Mutational analysis of a nanobody designed against ribosomal protein L14

The target is L14, a protein of the large ribosomal subunit, from Oomycota. The modelled binding site combines largely hydrophobic strands, which also present an aspartate, with a lysine-rich loop and an asparagine-bearing loop. All structures and binding effects described here are computed rather than measured.

Target sequence, possibly one domain of the protein: MIQIQTKLKVNDNSGIKIGQCLKIYKKKVGKIGDTILISAKKLRLNQKKKIKIVKGDLFKALIIHTTYQKKSTIGNIIKFDKNCIIILNNQNKPLGTRIFGPITSEFRKQKNFKILSLASNIL

Starting nanobody (VHH) sequence: QLQLVESGGGLVQAGGSMRLSCAASGFTDINGMGWHRQAPGKQRELVAKIMYGVPRYDDSVKGRFTISRDNTKNTVYLQMNSLKVEDTAVYYCAAVVLLPDERNTYWGQGTQVTVSS

Predicted starting complex, target first:
Amino acid sequence: MIQIQTKLKVNDNSGIKIGQCLKIYKKKVGKIGDTILISAKKLRLNQKKKIKIVKGDLFKALIIHTTYQKKSTIGNIIKFDKNCIIILNNQNKPLGTRIFGPITSEFRKQKNFKILSLASNIL
Amino acid sequence: QLQLVESGGGLVQAGGSMRLSCAASGFTDINGMGWHRQAPGKQRELVAKIMYGVPRYDDSVKGRFTISRDNTKNTVYLQMNSLKVEDTAVYYCAAVVLLPDERNTYWGQGTQVTVSS
């Protein structure tokens, strides 16, 4: 489960490598599919795009992986090695253009079509 | 048209207070707003910023300055208390907009704050 101060790996090409959770909207703990507020703690080298991220700036982020075991819609058990996020803009859309690694099928249920289009694989 | 309009600057005695305002018009989404200042012969430096309701301050103004944002009007305020002569500068409003593959900062025209001893 994701809590305030949790460091999270960023699995997109937004330019941020590691974020730290500052706020979880509407909840005390964050789960896959939840929106959180993060601080940029570590930036990626060789940033590809014009996104000029300033270390320490705040961003909305979407939790895509947790280390917490979760039962999927079809009954499978899903657990990831690391807590991972992607970066969102103010309209809750992905800031980057690509998501690294798989996502879970719950984003299909949430009708998050942009996330689905950017993902390499859906579990 | 995207526009930042600053107000509230002027002359004030040391120890006094002043409130700056900056209204943003034409913006549909702003990720953060803030204030920078530039004293003569110095580089422009961050004074305070507020992103997603979270304020951040330069160490030189902590405890004296307060930044706030009216969520309904895209307006940011800087309440400056216990002003010092070294606070004399042109104060610039800034707004940060995140776009796909781009981060843009927009600046106001600046407002002079002069603190006399």
């Amino acid at each position: 489960m994701i809590q305030i101060q949790t460091k999270l790996k960023v699995n997109d090409n937004s330019g941020i490598k590691i974020g730290q959770c500052l706020k979880i909207y509407k909840k005390k703990v964050g789960k896959i599919g939840d929106t959180i507020l993060i601080s940029a703690k570590k930036l990626r080298l060789n940033q590809k795009k014009k996104i000029k991220i300033v270390k320490g700036d705040l961003f909305k982020a979407l939790i895509i992986h947790t280390t917490y075991q979760k039962k999927s819609t079809i009954g499978n058990i899903i657990k990831f090695d690391k807590n991972c996020i992607i970066i969102l803009n103010n309209q809750n859309k992905p800031l980057g253009t690509r998501i690294f690694g798989p996502i879970t099928s719950e984003f299909r249920k949430q009708k998050n079509f942009k996330i689905l289009s950017l993902a390499s694989n859906i579990l | 048209q995207l526009q930042l309009v600053e107000s509230g600057g002027g002359l004030v005695q040391a120890g006094g207070s002043m409130r700056l305002s900056c209204a943003a018009s034409g913006f549909t989404d702003i990720n953060g707003m803030g204030w920078h200042r530039q004293a003569p012969g110095k580089q422009r430096e961050l004074v305070a910023k507020i992103m997603y309701g979270v304020p951040r301050y330069d160490d030189s103004v902590k405890g004296r300055f307060t930044i706030s944002r009216d969520n309904t009007k895209n307006t940011v305020y800087l309440q400056m208390n216990s002003l010092k002569v070294e606070d004399t500068a042109v104060y610039y409003c800034a707004a940060v907009v995140l776009l796909p593959d781009e981060r843009n900062t927009y600046w106001g025209q600046g407002t002079q704050v002069t603190v006399s001893s």

Numbering runs sequentially along each chain and follows no antibody scheme. In the starting model, binder Met51, Tyr52 and Val54 of the CDR2 loop gather around target Leu58, while binder Lys49 and Arg103 form salt bridges with target Asp57. Each mutant is made from, and compared with, the best design so far, initially the starting sequence. Only improvements are carried forward.

Val54→Trp, applied to CDR2, yields a binder with about the same predicted affinity as the start. Valine rests against target Leu58, and tryptophan keeps that contact while reaching target Leu22 and Leu37. The added hydrophobic contact brings no evident benefit, so valine stays.

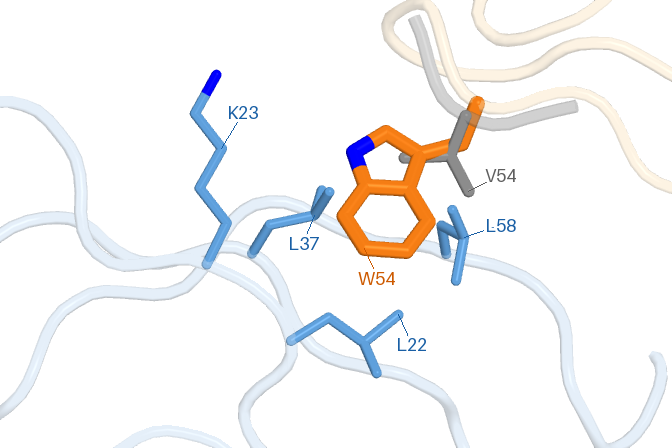
Val54→Trp, with the old side chain in gray, the new one in orange, and target Leu22, Lys23, Leu37 and Leu58 in blue. In every panel, a dashed line is a polar contact in that particular model; the text counts only contacts that most of the models share.

The CDR3 mutant Pro100→Trp is classified by the prediction as strongly affinity-reducing. Proline only grazes target Leu95, yet the tryptophan mutant cannot be placed reliably on the target. Proline's rigid ring may help shape the loop, or the indole may be too large here.

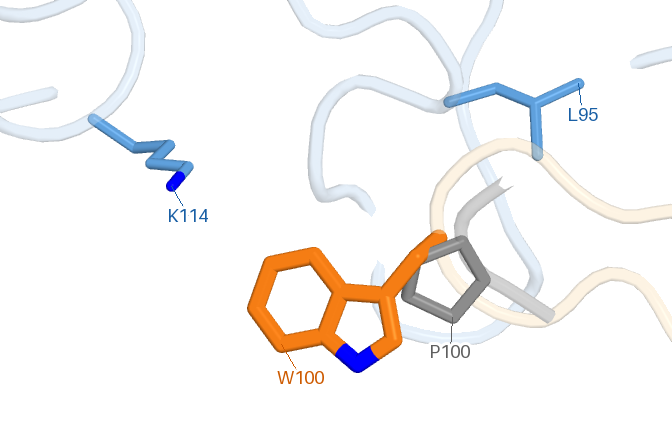
Pro100→Trp beside target Leu95 and Lys114.

Introducing Asp29→Leu into CDR1 greatly lowers predicted affinity. Aspartate lies against target Asn90, whereas the mutant has no dependable bound model. A hydrophobic side chain is plausibly a poor neighbour for this polar target loop.

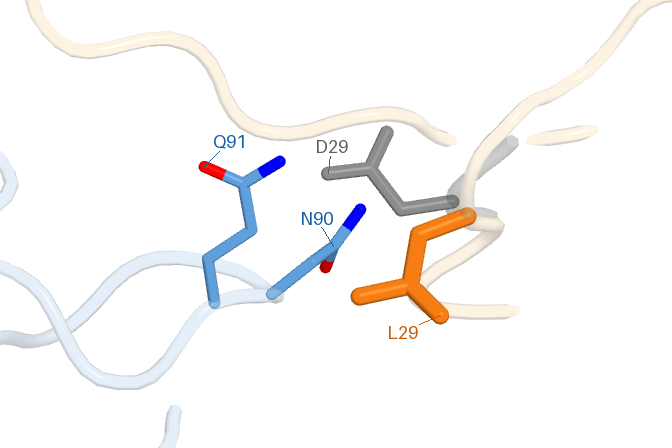
Asp29→Leu beside target Asn90 and Gln91.

Compared with the best design so far, Arg56→Asn/Arg103→Gln is predicted to bind more weakly. Arg56 in CDR2 donates a hydrogen bond to the backbone of target Gly56, and Arg103 in CDR3 pairs with target Asp57. The shorter, neutral amides may sustain neither interaction, but the mutant's placement is uncertain and the two effects cannot be separated.

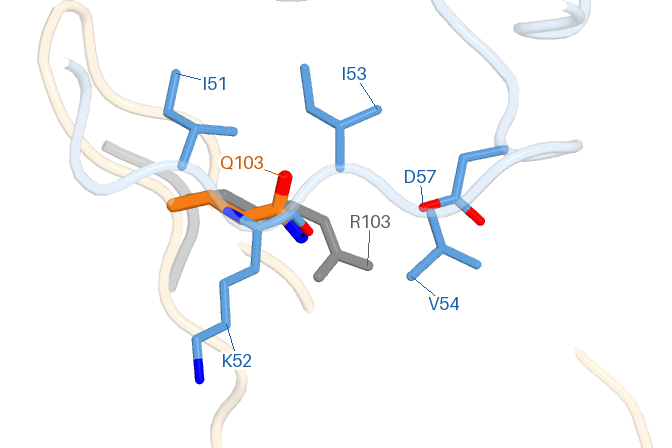
Arg103→Gln with the target stretch Ile51 to Val54 and Asp57.

With Lys49→Arg/Met51→Tyr in CDR2, interaction with the target is expected to be strongly disfavoured. Lys49 originally pairs with target Asp57, and Met51 lies across target Asp57 and Leu58. No convincing complex emerges for the mutant. One or both of the bulkier replacements may crowd this central patch.

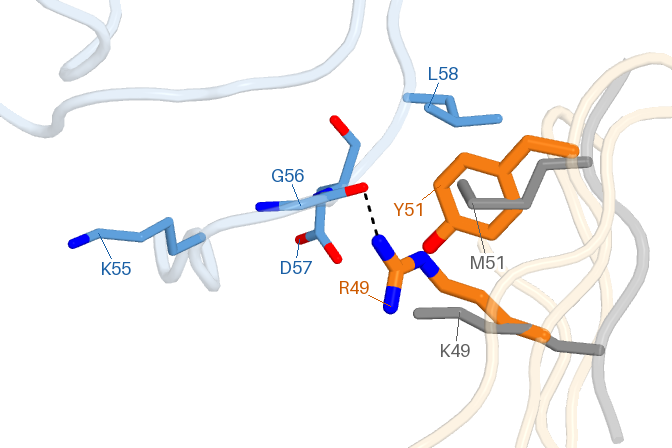
Lys49→Arg/Met51→Tyr with target Lys55, Gly56, Asp57 and Leu58.

Tyr52→Ala, applied to CDR2, yields a looser binder in the prediction. The tyrosine spreads over target Leu37, Leu58, Phe59 and Lys60, a strand surface that a methyl group could not cover. Lost packing is the likely cause, although the mutant's own contacts are unresolved.

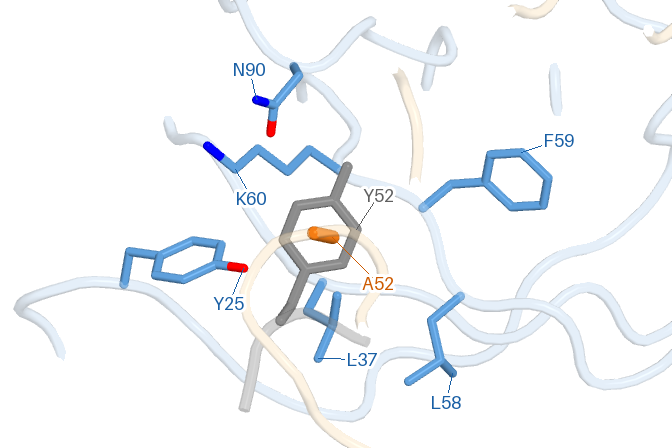
Tyr52→Ala with target Tyr25, Leu37, Leu58, Phe59, Lys60 and Asn90.

The CDR1 mutant Asp29→Tyr is computed to be strongly affinity-reducing. Aspartate's contact with target Asn90 gives way to a poorly defined complex. Tyrosine fares much as leucine does despite its hydroxyl, suggesting that added bulk or lost charge is costly here.

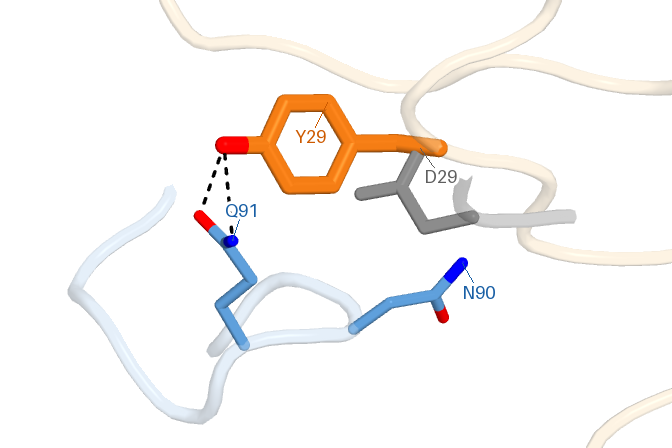
Asp29→Tyr near target Asn90 and Gln91.

Introducing Thr28→Ile/Leu99→Phe lowers the modelled affinity. Thr28 in CDR1 has no persistent contact with the target, and Leu99 in CDR3 only brushes target Leu95. The mutant has no reliable binding geometry, and these sparse contacts do not explain the decline.

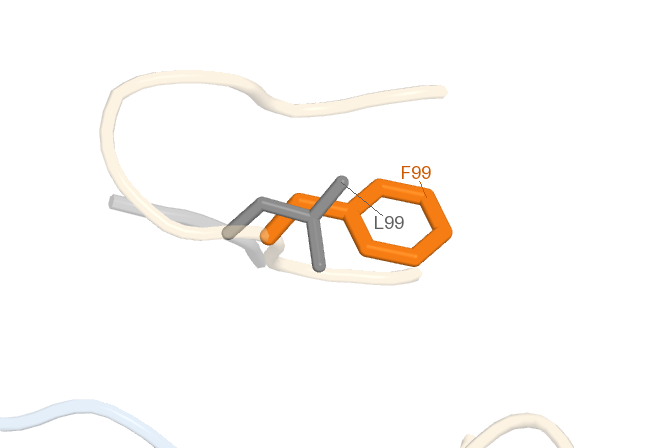
Leu99→Phe, with no target residue close enough to be drawn.

Set against the best design so far, Arg56→Lys/Pro100→Gly is expected to bind more weakly. Arg56 bonds to the backbone of target Gly56 and Pro100 lightly touches target Leu95, but their replacements cannot be located with confidence. Lysine keeps the charge without the guanidinium group, and glycine makes a loop more flexible. Either could contribute.

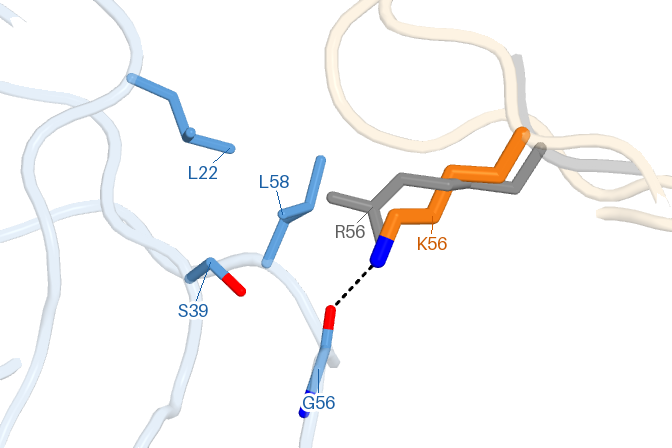
Arg56→Lys with target Leu22, Ser39, Gly56 and Leu58.

With Asp29→Ser in CDR1, binding is predicted to be disfavoured. No trustworthy model shows whether serine keeps the contact with target Asn90. The penalty is milder than for leucine or tyrosine, so a small polar residue seems less disruptive, though aspartate remains preferred.

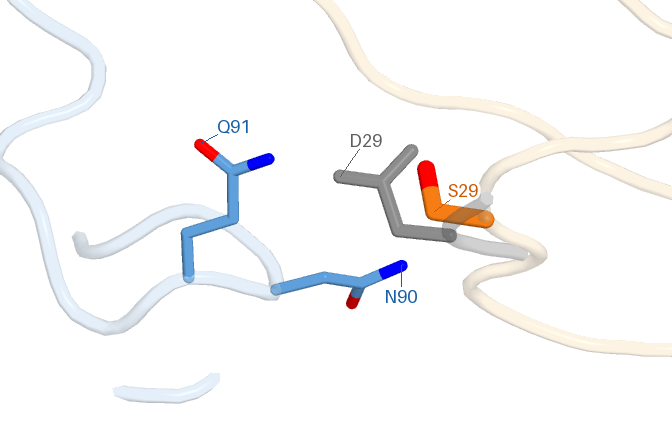
Asp29→Ser next to target Asn90 and Gln91.

Arg103→His, applied to CDR3, yields a tighter predicted binder. The salt bridge to target Asp57 disappears. Instead, histidine nestles against target Ile51, Lys52 and Ile53 and hydrogen-bonds to the Lys52 backbone, while its own main chain pairs with those of target Lys50 and Lys52. A compact ring may let CDR3 lie closely along this loop. The mutant becomes the best design so far.

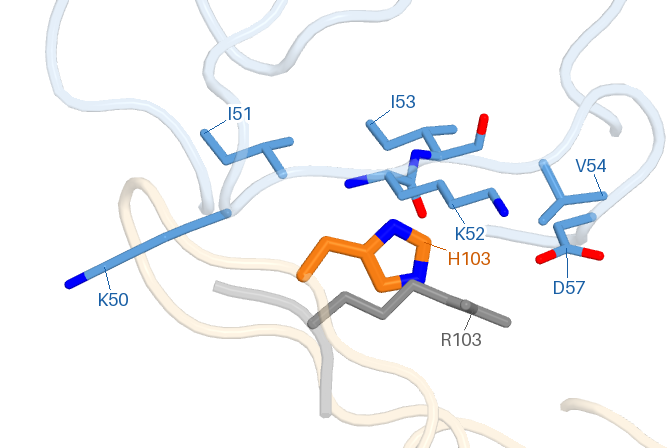
Arg103→His with the target stretch Lys50 to Val54 and Asp57.

The mutant Asn31→Tyr/His103→Tyr is classified computationally as affinity-reducing. Beforehand, Asn31 in CDR1 makes only glancing contact with target Asn90, while His103 lies along the lysine-rich loop. The double mutant has no well-defined bound arrangement, and this comparison alone cannot assign the loss to either mutation.

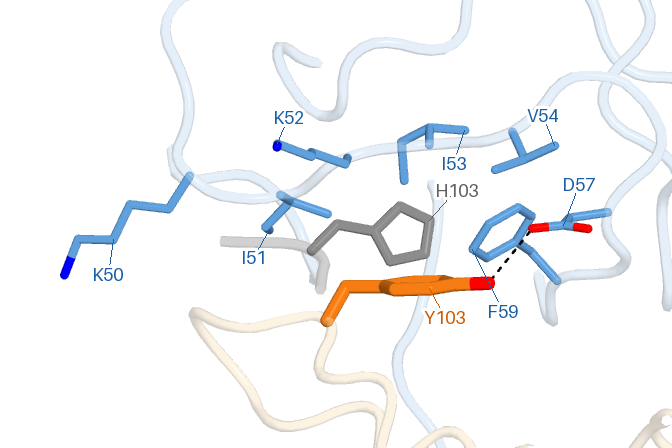
His103→Tyr in the double mutant, with target Lys50 to Val54, Asp57 and Phe59.

Introducing His103→Tyr alone greatly raises predicted affinity. Tyrosine retains the main-chain bonds to target Lys50 and Lys52 and the packing against Ile51 and Ile53. It also reaches target Phe59 and Asp57, forming a hydrogen bond with the latter. A longer aromatic side chain with a polar tip appears well suited to hydrophobic residues bordered by a carboxylate. Elsewhere, binder Leu98 gains contact with target Asn89, binder Asp29 leaves target Asn90, and binder Tyr52 leaves target Phe59. Tyr103 is carried forward, and the contrast implicates Asn31→Tyr in the preceding loss.

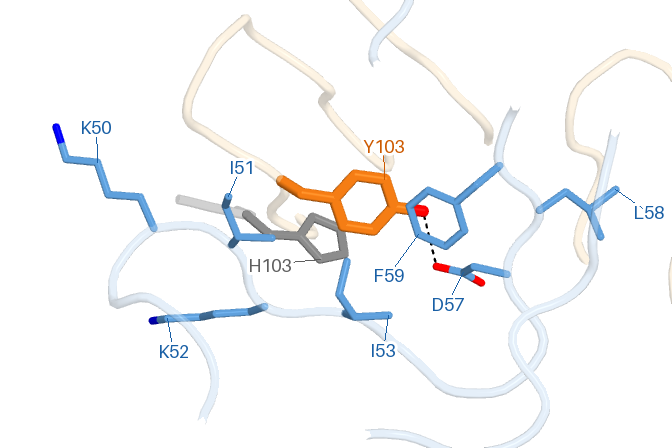
His103→Tyr with target Lys50 to Ile53 and Asp57 to Phe59.

Relative to the Tyr103 design, Lys49→Arg/Leu98→Thr is predicted to bind more weakly. Arginine preserves the CDR2 salt bridge to target Asp57, and threonine preserves the CDR3 contact with target Asn89. However, Asp57 loses its salt bridge with binder Arg56 and its packing with binder Tyr103. Disturbance around this aspartate may explain the result, though neither mutation is tested alone.

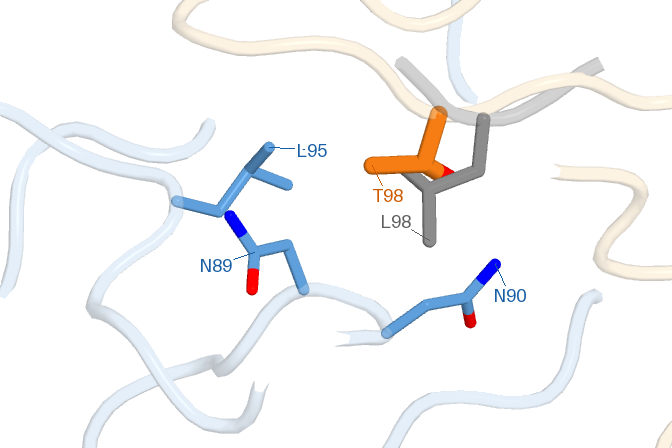
Leu98→Thr with target Asn89, Asn90 and Leu95.

With Val54→Gln in CDR2, the modelled interaction is essentially unaffected. Glutamine leans on target Leu58 just as valine does. Together with the tryptophan result, this suggests a position tolerant of both size and polarity. Valine is retained.

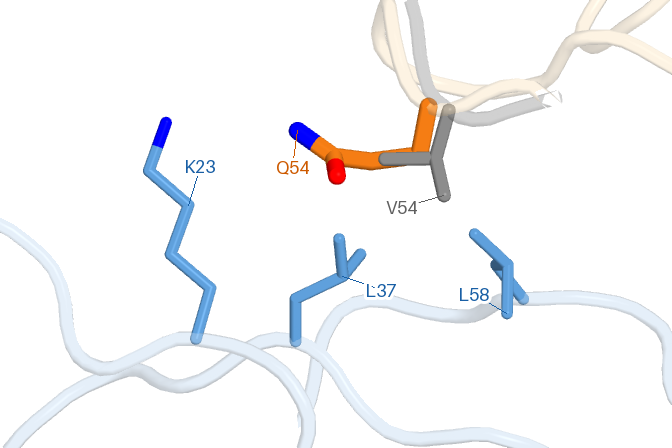
Val54→Gln with target Lys23, Leu37 and Leu58.

Val54→Ile/Val96→Ser yields a binder expected to hold the target more tightly. Ile54 in CDR2 keeps the contact with target Leu58, and Ser96 in CDR3, like the valine before it, scarcely meets target Asp57. Binder Pro100 gains a backbone hydrogen bond to target Asn89, while Tyr103 stops packing against Asp57 but still bonds to it. A small shift of CDR3 may be responsible, but neither mutation can be credited individually. Both are carried forward.

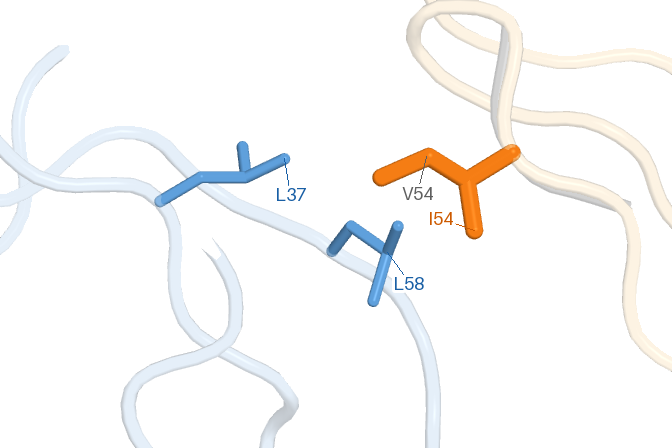
Val54→Ile beside target Leu37 and Leu58.

The CDR3 mutant Tyr103→Asp is predicted to be strongly affinity-reducing. Aspartate only skims target Lys50 and Lys52, giving up the main-chain pairing, the hydrophobic packing and the hydrogen bond to target Asp57, which may also repel it. The wider interface shifts: binder Asp29 and Ile30 replace Asn31 in bonding to target Asn90, and binder Pro100 loses its bond to target Asn89. The new CDR1 contacts evidently do not compensate.

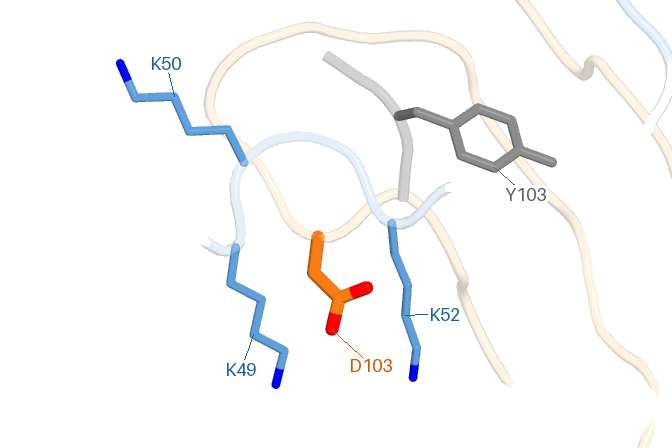
Tyr103→Asp, with the old binder laid onto the new pose, near target Lys49, Lys50 and Lys52.

Introducing Glu102→Arg into CDR3 leaves predicted affinity about the same. Both side chains rest against target Lys50. Arginine brings a like charge close to that lysine, but binder Asp101 gains a salt bridge to it, possibly offsetting the repulsion. Glutamate stays.

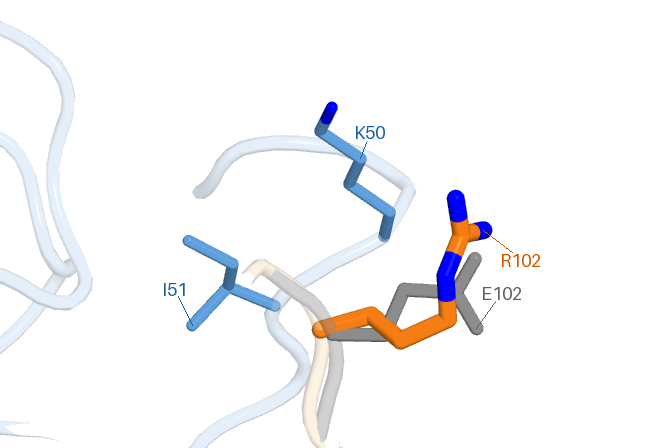
Glu102→Arg beside target Lys50 and Ile51.

Compared with the best design so far, Met51→His/Tyr103→Phe is predicted to bind far more weakly. Histidine puts a polar ring where the flexible CDR2 methionine covers target Asp57 and Leu58, and phenylalanine lacks the hydroxyl that Tyr103 offers to Asp57. Either could be damaging, but the complex cannot be modelled reliably and their shares are unknown.

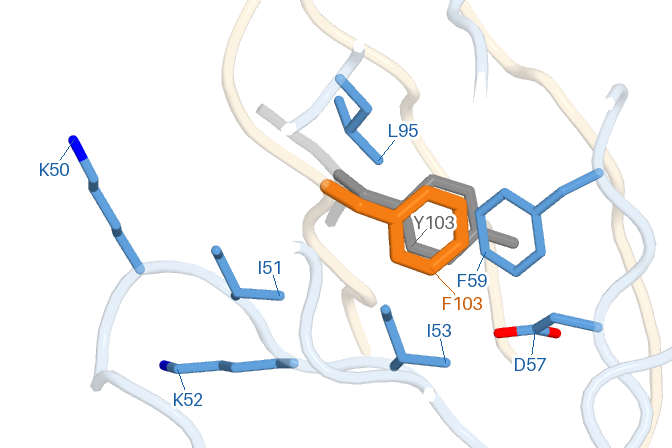
Tyr103→Phe with target Lys50 to Ile53, Asp57, Phe59 and Leu95.

The best design overall carries Val54→Ile/Val96→Ser/Arg103→Tyr. It is predicted to bind far better than the start, and its interface is modelled with confidence.

Final sequence: QLQLVESGGGLVQAGGSMRLSCAASGFTDINGMGWHRQAPGKQRELVAKIMYGIPRYDDSVKGRFTISRDNTKNTVYLQMNSLKVEDTAVYYCAASVLLPDEYNTYWGQGTQVTVSS

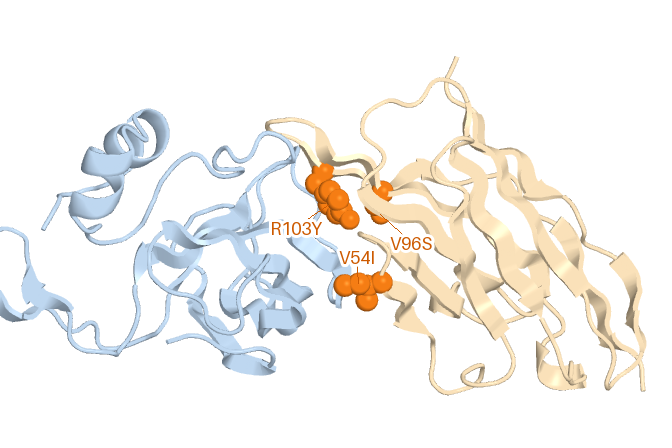
The whole final complex, with the target in pale blue, the binder in pale orange and the side chains that differ from the start as orange spheres.

The predictions favour a binder that surrounds target Asp57 with polar partners while covering the hydrophobic residues beside it. The clearest preference is for tyrosine at binder position 103, where it pairs with the backbone of the lysine-rich loop, lies against target Ile51, Ile53 and Phe59, and bonds to Asp57. Histidine ranks below it and arginine lower still, while aspartate is strongly disfavoured. In CDR2, the models favour a large aromatic side chain at 52, as tyrosine provides. They also support keeping the positive Lys49 and Arg56 and the flexible, nonpolar Met51, although that evidence comes from double mutants. Ile54 and Ser96 are favoured as a pair.

Near target Asn89 and Asn90, the predictions favour keeping binder Asp29, Asn31 and Pro100 and avoiding bulky replacements there. Binder positions 54 and 102 tolerate the single substitutions tried and appear the safest to vary. Mutations that strip away aromatic packing or disturb the partners of target Asp57 are expected to weaken binding and are best avoided.